# Changing an antibody Fv against a Rickettsiales glutaredoxin

The target is glutaredoxin from a Rickettsiales bacterium.

Target sequence: MKKISIFTSLICPYCTTAKKVLVEQGHDYREIIVDGDQNSKNIMIKKSGGRKTVPQIFIDDFHIGGCEDLINAVNTGFFDKKINEK

Starting Fv, with VH and VL each numbered sequentially: VH: EVKLVESGGGLGQPGGSLRLSCATSGFTLRKYAMNWARQPPGKALEWLGFIISLGNTETTEYSASVKGRFTISRDNSQGILYLQMNTLRAEDSATYYCARLYDYRLDYWGQGTSVTVSS VL: DVLMTQTPLSLPVSLGDQASISCRFSQSLLRSNGDNYLEWYLQKSGQSPKLLIYKASNRASGVPDRFSGSGSGTDFTLKISRVEAEDLGVYYCFQGHNLVYTFGGGTKLEIK

Co-folded model of the target and the binder:
């Protein structure tokens, strides 16, 4: 079963929107808050190929992107294909 | 106001190429998946493919009928969507539409541009 | 690939009749969130298609309540309770399974 993770900050409207989108689609996710956690922020930057902003969403190790990228992936069926891929 | 305007249609020859454009305005192109569809005269609509921005890349998908012959691309800064049509066939004769996808639905459509491939 | 069948291809009616159009699929369009991702479009002569129904049963903005969508999984129906002249045209169902979007074959709603 593939796992969804989202890197966030505590005061982040785009992060709130992204989590809402995931819940509305019926998905569980692991939230990784990067505030005061430089190790987690460095992991986010490395896994995203250099993105320093939140949110960043992953399906296992596959980088979906930020909030706008998540919305596009969900709205086109790309997210569902990736979550259900073997 | 969201607007989509196709151009570049015309007469093509079998085995030849044509490039269609879709000028967009009233929204940020990168934020949406964009699609091409076509309709041969007197026939049903046919979805051809889409382009979407994911992470650092532009990703495309195509219907089986055009995969390998047609390429979708876009210039997000200029707001222009393209359809490169190679190896044209007579059955490619149709009105071509660009359309914006949101939540599995095509919410805005252009007026269409006509392509005729001589038989 | 998801196979789909839209019936009928031609639907002659008198004004005021009820009309019913069917789409059937080889695989379910029901997602884990409980929504069915099936849309209905109307294309009037000389015009681009316009959205009527999204997620099987929700009317798009400005669509009269005489249009209703129903069904789940593999079988879906569009009904028009009382056909008016402005309803004439070609109706299409539309879906995007596994990133491949498809239109149904169309149903031409026309006067007898």
């Amino acid at each position: 079963m593939k796992k969804i993770s989202i890197f966030t900050s505590l005061i982040c409207p785009y992060c709130t929107t992204a989590k809402k989108v995931l819940v509305e689609q019926g998905h569980d996710y692991r939230e990784i808050i990067v505030d005061g956690d430089q190790n987690s922020k460095n992991i986010m930057i490395k896994k995203s190929g250099g993105r320093k902003t939140v949110p960043q969403i992953f399906i296992d190790d596959f980088h979906i992107g930020g909030c706008e990228d998540l919305i596009n992936a969900v709205n086109t069926g790309f997210f569902d294909k990736k979550i259900n891929e073997k | 106001e969201v607007k989509l305007v196709e151009s570049g249609g015309g007469l093509g020859q079998p085995g030849g190429s044509l490039r269609l454009s879709c000028a967009t305005s009233g929204f940020t192109l990168r934020k949406y998946a964009m699609n091409w569809a076509r309709q041969p005269p007197g026939k049903a609509l046919e979805w051809l493919g889409f382009i979407i921005s994911l992470g650092n890349t532009e990703t495309t998908e195509y219907s089986a009928s055009v995969k390998g012959r047609f390429t979708i691309s876009r210039d997000n800064s200029q707001g222009i969507l393209y359809l490169q049509m190679n190896t044209l066939r007579a059955e490619d004769s149709a009105t071509y539409y660009c359309a914006r996808l949101y939540d599995y639905r095509l919410d805005y459509w252009g007026q269409g541009t006509s392509v005729t491939v001589s038989s | 690939d998801v196979l789909m069948t839209q019936t009928p291809l031609s639907l002659p009616v008198s004004l005021g009749d009820q009309a019913s159009i069917s789409c059937r699929f080889s695989q379910s369009l029901l997602r884990s969130n409980g929504d069915n991702y099936l849309e209905w479009y109307l294309q009037k002569s000389g015009q681009s298609p316009k959205l009527l129904i999204y997620k099987a049963s929700n009317r798009a903005s400005g669509v009269p309540d005489r249009f209703s969508g129903s069904g789940s999984g593999t079988d879906f129906t569009l009904k028009i309770s009382r056909v008016e002249a402005e309803d004439l045209g070609v109706y299409y169902c539309f879906q995007g399974h596994n990133l491949v979007y498809t239109f149904g074959g169309g149903t031409k709603l026309e006067i007898k």

Every structure and outcome here is a computational prediction, not a laboratory measurement.

## CDR-H3 and the helix around target N75

Round 1 tested VH L101E against the starting design, the first baseline, and the model predicted impaired binding. This CDR-H3 leucine had rested against target T76, whereas the glutamate variant could not be placed reliably. Burying a charge beside the threonine's methyl group was probably costly.

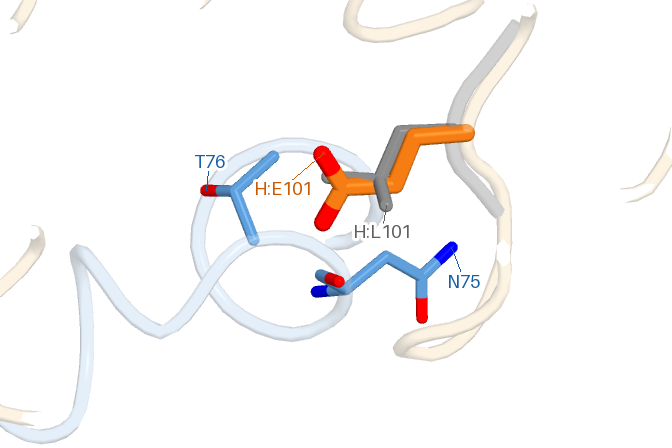
VH L101E laid onto the earlier pose near target N75 and T76, with the old side chain gray, the new one orange and target residues blue. Throughout, dashed lines are the polar contacts of just the one model drawn; the text goes by what most predictions agree on, which may be fewer bonds.

In round 2, given VH Y104N, predicted binding dropped. The tyrosine had lain across target N75, T76 and G77, with a main-chain hydrogen bond to N75 and another hydrogen bond to D80. The variant's pose was uncertain, but asparagine is plausibly too small to cover that surface.

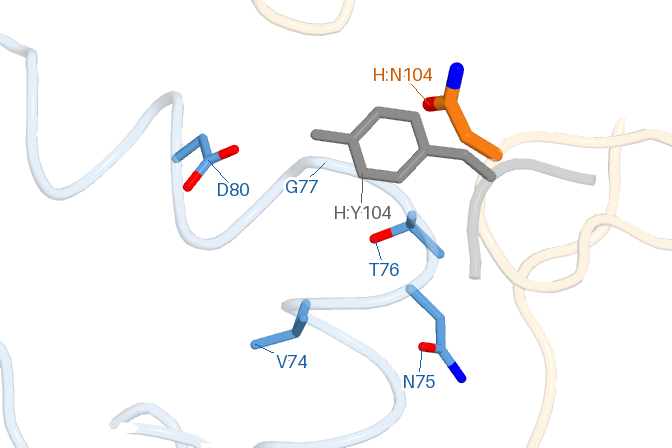
VH Y104N with target V74, N75, T76, G77 and D80.

## CDR-H2 and its CDR-H3 neighbors

With VH L54S, in round 3, the Fv was expected to bind more strongly. The CDR-H2 leucine had touched target A73 and F78, while serine sat against F62 and F78. VH I52 gained contact with target F78, and VH D103 with N75. Meanwhile VH Y102 left target N75, VL N98 left K81, and VH Y104 lost its bond to D80. The smaller residue may have let the interface resettle, though this mixed exchange does not clearly explain the gain. The variant became the baseline.

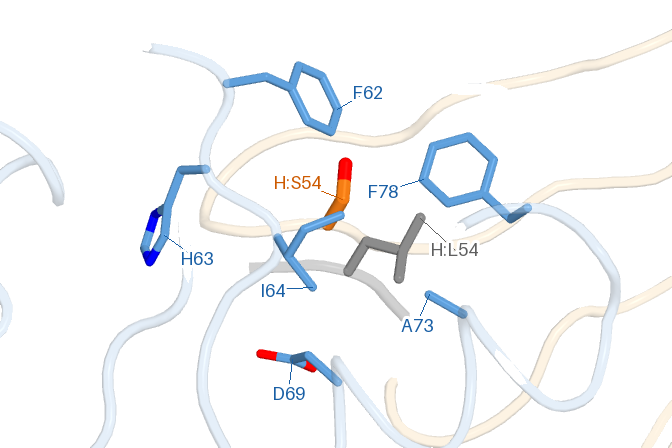
VH L54S with target F62, I64, A73 and F78.

Round 4 combined VH S53G, S54F and D103G, and the model indicated severely impaired binding. S53 had made no lasting contact, S54 had met target F62 and F78, and D103 had lain against target N75, bonded backbone to backbone. No dependable pose emerged. The glycines may have loosened their loops, or phenylalanine may have crowded the target's rings, but these effects could not be separated.

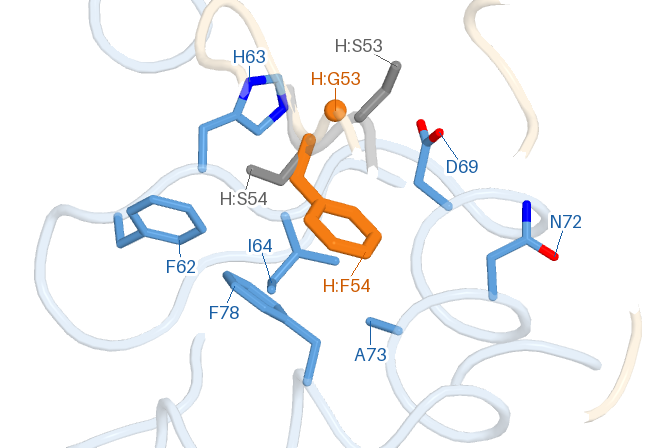
VH S54F and S53G near target F62, I64, A73 and F78.

Given VH N56S, D103R and Y104F in round 5, computed binding fell sharply. N56, in CDR-H2, had hydrogen-bonded to target R51 and the backbone of S48. D103 and Y104 had both held the backbone of target N75, with Y104 also reaching T76 and G77. Shortening one side chain, reversing a charge and removing a hydroxyl left the pose unresolved, with no single change identifiable as the cause.

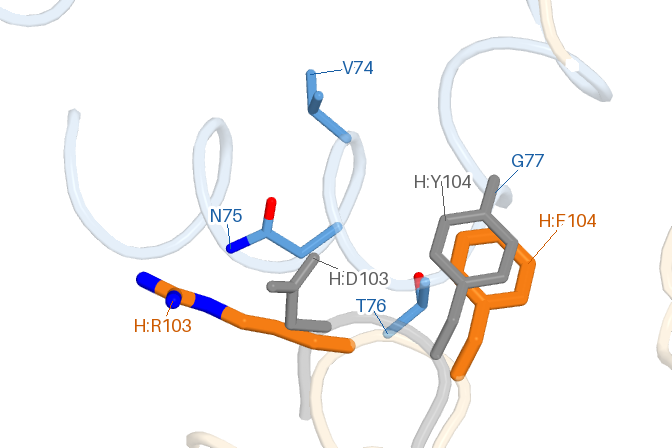
VH Y104F and D103R with target V74, N75, T76 and G77.

Round 6 introduced VH N56K alone, and the Fv was predicted to bind far less strongly. Lysine touched target G49 and bonded to its backbone, giving up asparagine's bonds to S48 and R51. An amide can both donate and accept hydrogen bonds. Lysine only donates, and its positive charge was probably unwelcome near the target's arginine.

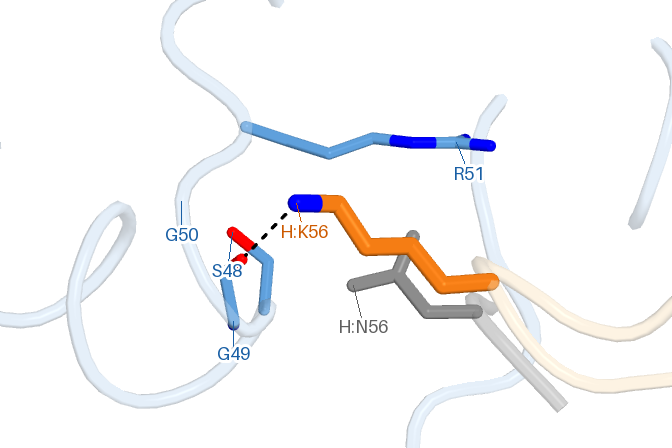
VH N56K with target S48, G49, G50 and R51.

For VH D103L, in round 7, the model reported impaired binding. Leucine still leaned on target N75, but the main-chain hydrogen bond disappeared. Since that bond did not involve the side chain, aspartate may have helped indirectly, by favoring a suitable loop shape.

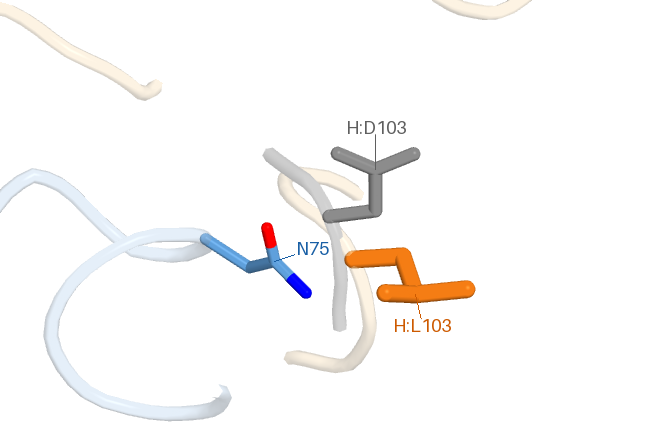
VH D103L beside target N75.

Round 8 paired VH L101E with D103S, and predicted binding dropped steeply. The original residues had contacted target T76 and N75, respectively, and the model could not settle on a pose without them. Glutamate at 101 had already fared poorly alone, but serine was never tested separately.

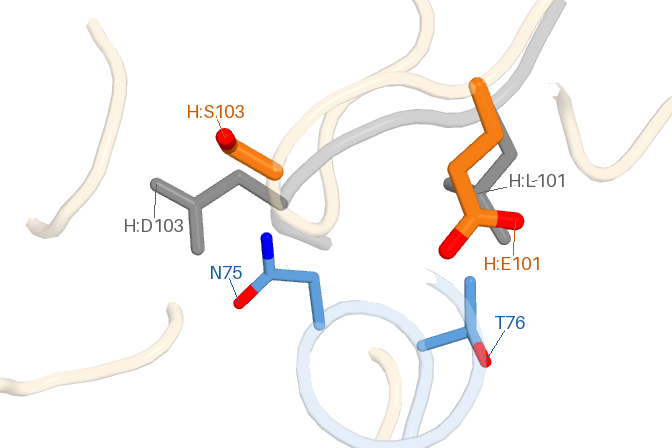
VH L101E and D103S laid onto the earlier pose near target N75 and T76.

## CDR-L3 and the target's helical backbone

With VH Y32F and VL G96R, in round 9, the Fv was expected to bind much more strongly. VH position 32, in CDR-H1, only grazed target N72 with either ring. In CDR-L3, glycine had offered no stable contact, whereas arginine hydrogen-bonded to the backbone of target N75.

Elsewhere, VH K31 gained a backbone hydrogen bond to target N72, VH F50 met T76, and VH L101 met N75. VH I52 withdrew from target N72 and T76, and VH S54 from F78. Arginine's long reach suits an exposed carbonyl near a helix end, making it an attractive explanation, but neither change was isolated. Both entered the baseline.

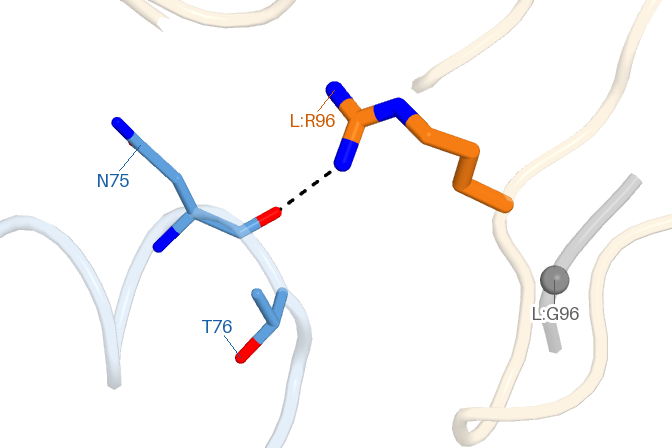
VL G96R with target N75 and T76.

Round 10 brought together VH L101D, VL R96G and VL Y101W, and the model showed greatly impaired binding. Aspartate only skimmed target N75 and T76, where leucine had fitted closely, and glycine lost arginine's bond to N75. Tryptophan preserved tyrosine's contact and backbone bond with target T76, while VH I52 regained N72. The weakened hold around target N75 was a likely cause, although the blame could not be divided.

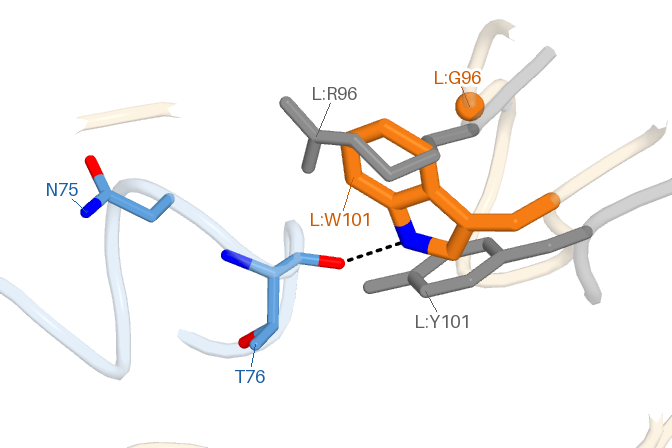
VL Y101W and R96G with target N75 and T76.

## CDR-H2 at the target's strand and loop

Given VH S54L in round 11, predicted binding stayed about level, and the baseline kept serine. Leucine added target F78 to serine's contact with F62, and VH G55 gained a backbone hydrogen bond to target D69. Extra contacts thus brought no clear benefit. Serine's advantage in round 3 apparently depended on the surrounding residues.

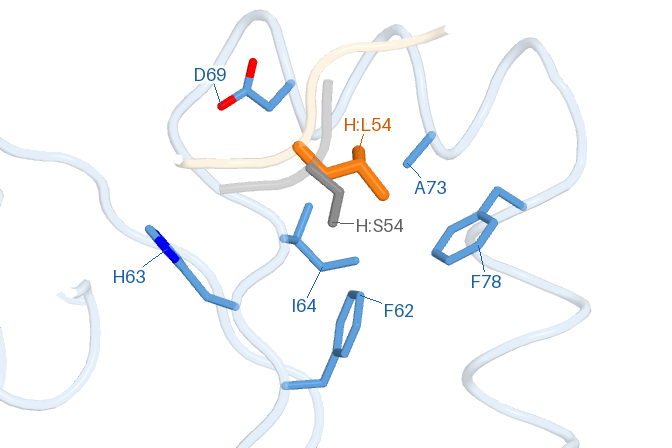
VH S54L with target F62, I64, D69 and F78.

Round 12 tried VH N56K on this newer baseline, and the Fv was modelled as binding less strongly. Again a bond to the backbone of target G49 replaced those to S48 and R51. The repeat suggested that this site preferred a neutral amide in either background.

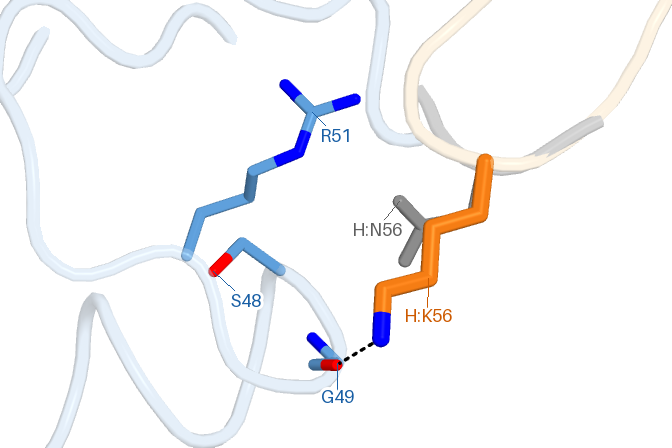
VH N56K with target S48, G49 and R51.

## CDR-L1 and changes across both chains

For VL R31G with VL Y101K, in round 13, the prediction was impaired binding. Glycine removed the CDR-L1 salt bridge to target D80. Lysine retained tyrosine's contact with target T76 and the bond to its backbone. VH Y104 lost contact with target N75, while VH I52 gained N72. The missing charge pair was a plausible cause, though losing the aromatic ring could also have mattered.

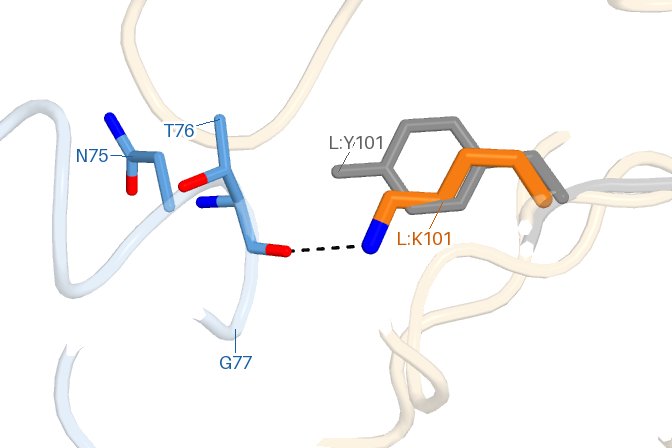
VL Y101K with target N75, T76 and G77.

In round 14, given VH N56S and VL Y37F, computed binding declined. Serine scarcely reached target R51 and made neither of asparagine's bonds. In CDR-L1, tyrosine had brushed target V74 and N75, and phenylalanine brushed only N75. Serine seemed too short for its site, but the missing hydroxyl at VL 37 may have contributed.

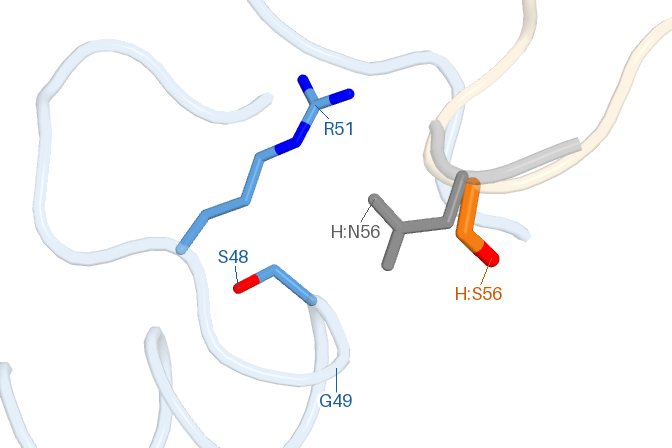
VH N56S with target S48, G49 and R51.

With VH F50M and VL Y37T, in round 15, the Fv was expected to bind less strongly. Methionine kept the CDR-H2 contact with target T76, while threonine lost tyrosine's light touch on V74 and N75. VH I52 regained target N72 and T76, and VH S54 regained F78, but VH L101 left N75 and VL Y101 no longer pressed against T76. The replaced rings may have been bracing their neighbors.

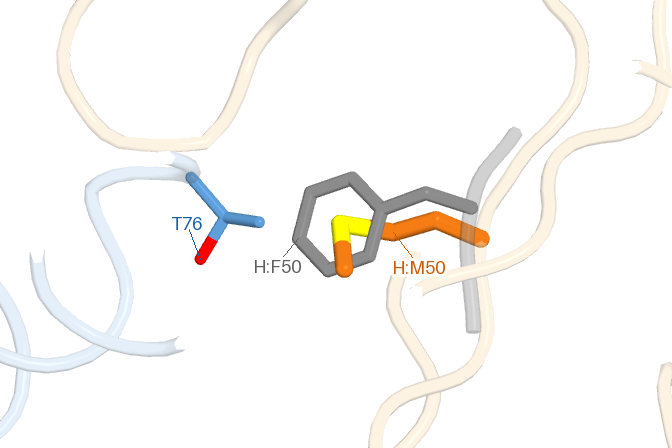
VH F50M beside target T76.

Round 16 combined VH N56K and Y104F, and the model pointed to heavily impaired binding. Lysine once more bonded to target G49 in place of S48 and R51. Phenylalanine kept tyrosine's contact with target N75. The loss was larger than with lysine alone in round 12, hinting that the hydroxyl mattered, although the contacts did not show how.

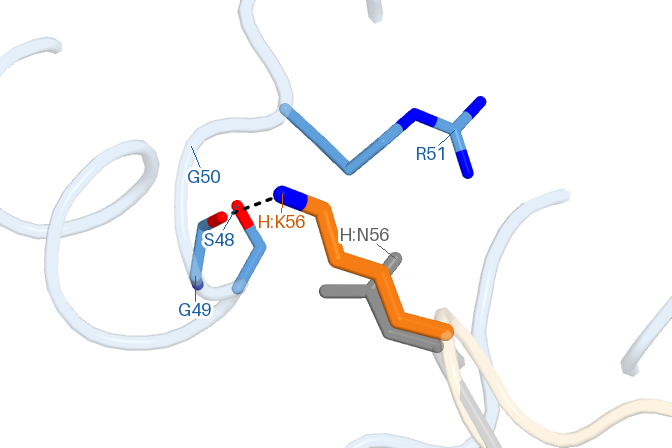
VH N56K with target S48, G49, G50 and R51.

Given VH S54V, VL N33L and VL L99M in round 17, predicted binding rose. Valine touched both target F62 and F78, where serine had reached only F62. In CDR-L1, leucine settled against target E24 and Q25, which asparagine had merely grazed. Methionine kept the CDR-L3 contacts with target G77, F78 and K81.

VH Y104 also gained a backbone hydrogen bond with target N75, and VL Y37 bonded to the backbone of V74, while VH E61 lost its salt bridge to target K81. Closer nonpolar packing may have helped, but the credit belonged to the set, which became the baseline.

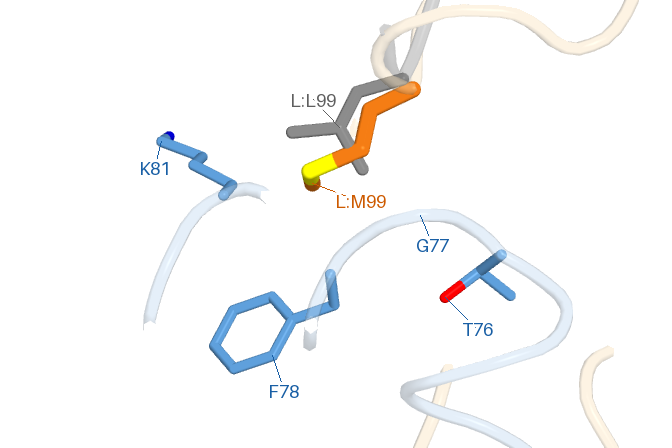
VL L99M with target T76, G77, F78 and K81.

With VH A33V, VH D103L and VL R31G, in round 18, the Fv was predicted to bind less strongly. In CDR-H1, valine pressed against target N72 and T76, which alanine had hardly reached. Leucine made a backbone hydrogen bond with target N75, where aspartate had been only marginally in contact. Glycine, however, gave up arginine's bond to target Q25 and salt bridge to D80.

VH I52 traded target F78 for N72, VH V54 reached I64, and VH G55 bonded to H63, but VH L101 lost both N75 and T76. The losses at VL 31 and VH 101 may have outweighed the additions.

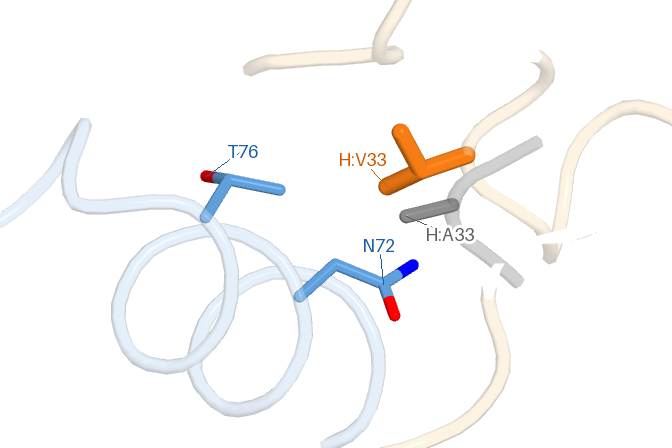
VH A33V with target N72 and T76.

## What the predictions favor against this target

The best design was the round 17 baseline, carrying VH Y32F and L54V with VL N33L, G96R and L99M. It had a confidently modelled interface and far better predicted binding than the start.

Its sequence: VH: EVKLVESGGGLGQPGGSLRLSCATSGFTLRKFAMNWARQPPGKALEWLGFIISVGNTETTEYSASVKGRFTISRDNSQGILYLQMNTLRAEDSATYYCARLYDYRLDYWGQGTSVTVSS VL: DVLMTQTPLSLPVSLGDQASISCRFSQSLLRSLGDNYLEWYLQKSGQSPKLLIYKASNRASGVPDRFSGSGSGTDFTLKISRVEAEDLGVYYCFQRHNMVYTFGGGTKLEIK

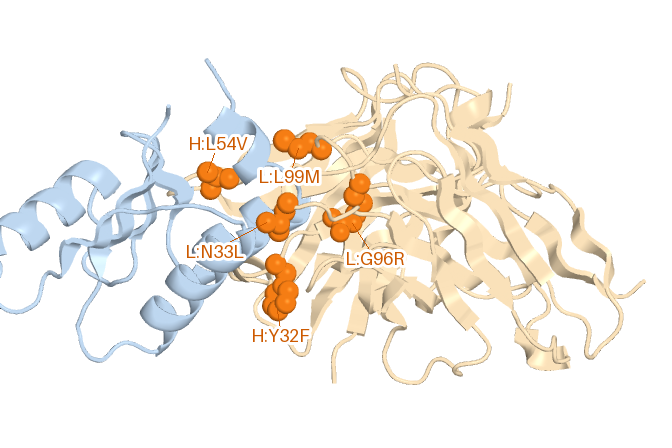
The whole final complex, with the target pale blue, the Fv pale orange and side chains that differ from the start as orange spheres.

The predictions favored enclosing target V74 to F78 with nonpolar side chains and hydrogen bonds to the backbone. Leucine at VH 101 and aromatic rings at VH 50 and 104 supplied the packing, while VL Y37, R96 and Y101 supplied bonds. Methionine or leucine at VL 99 covered target G77, F78 and K81. Several of these preferences rested on combined changes.

Around that center, the model favored asparagine at VH 56 for target S48 and R51, and arginine at VL 31 for target Q25 and D80. VH R30 and K31, never varied, paired with target D69 and E68. VH 54 accommodated serine, valine or leucine beside the target's phenylalanines, and VL L33 fitted against target E24 and Q25.

The predictions argued against acids at VH 101, lysine at VH 56, asparagine at VH 104 and, less directly, glycine at VL 31. Every variant that replaced VH D103 also fared worse. Added contacts alone did not ensure better predicted binding, especially when existing polar bonds were lost.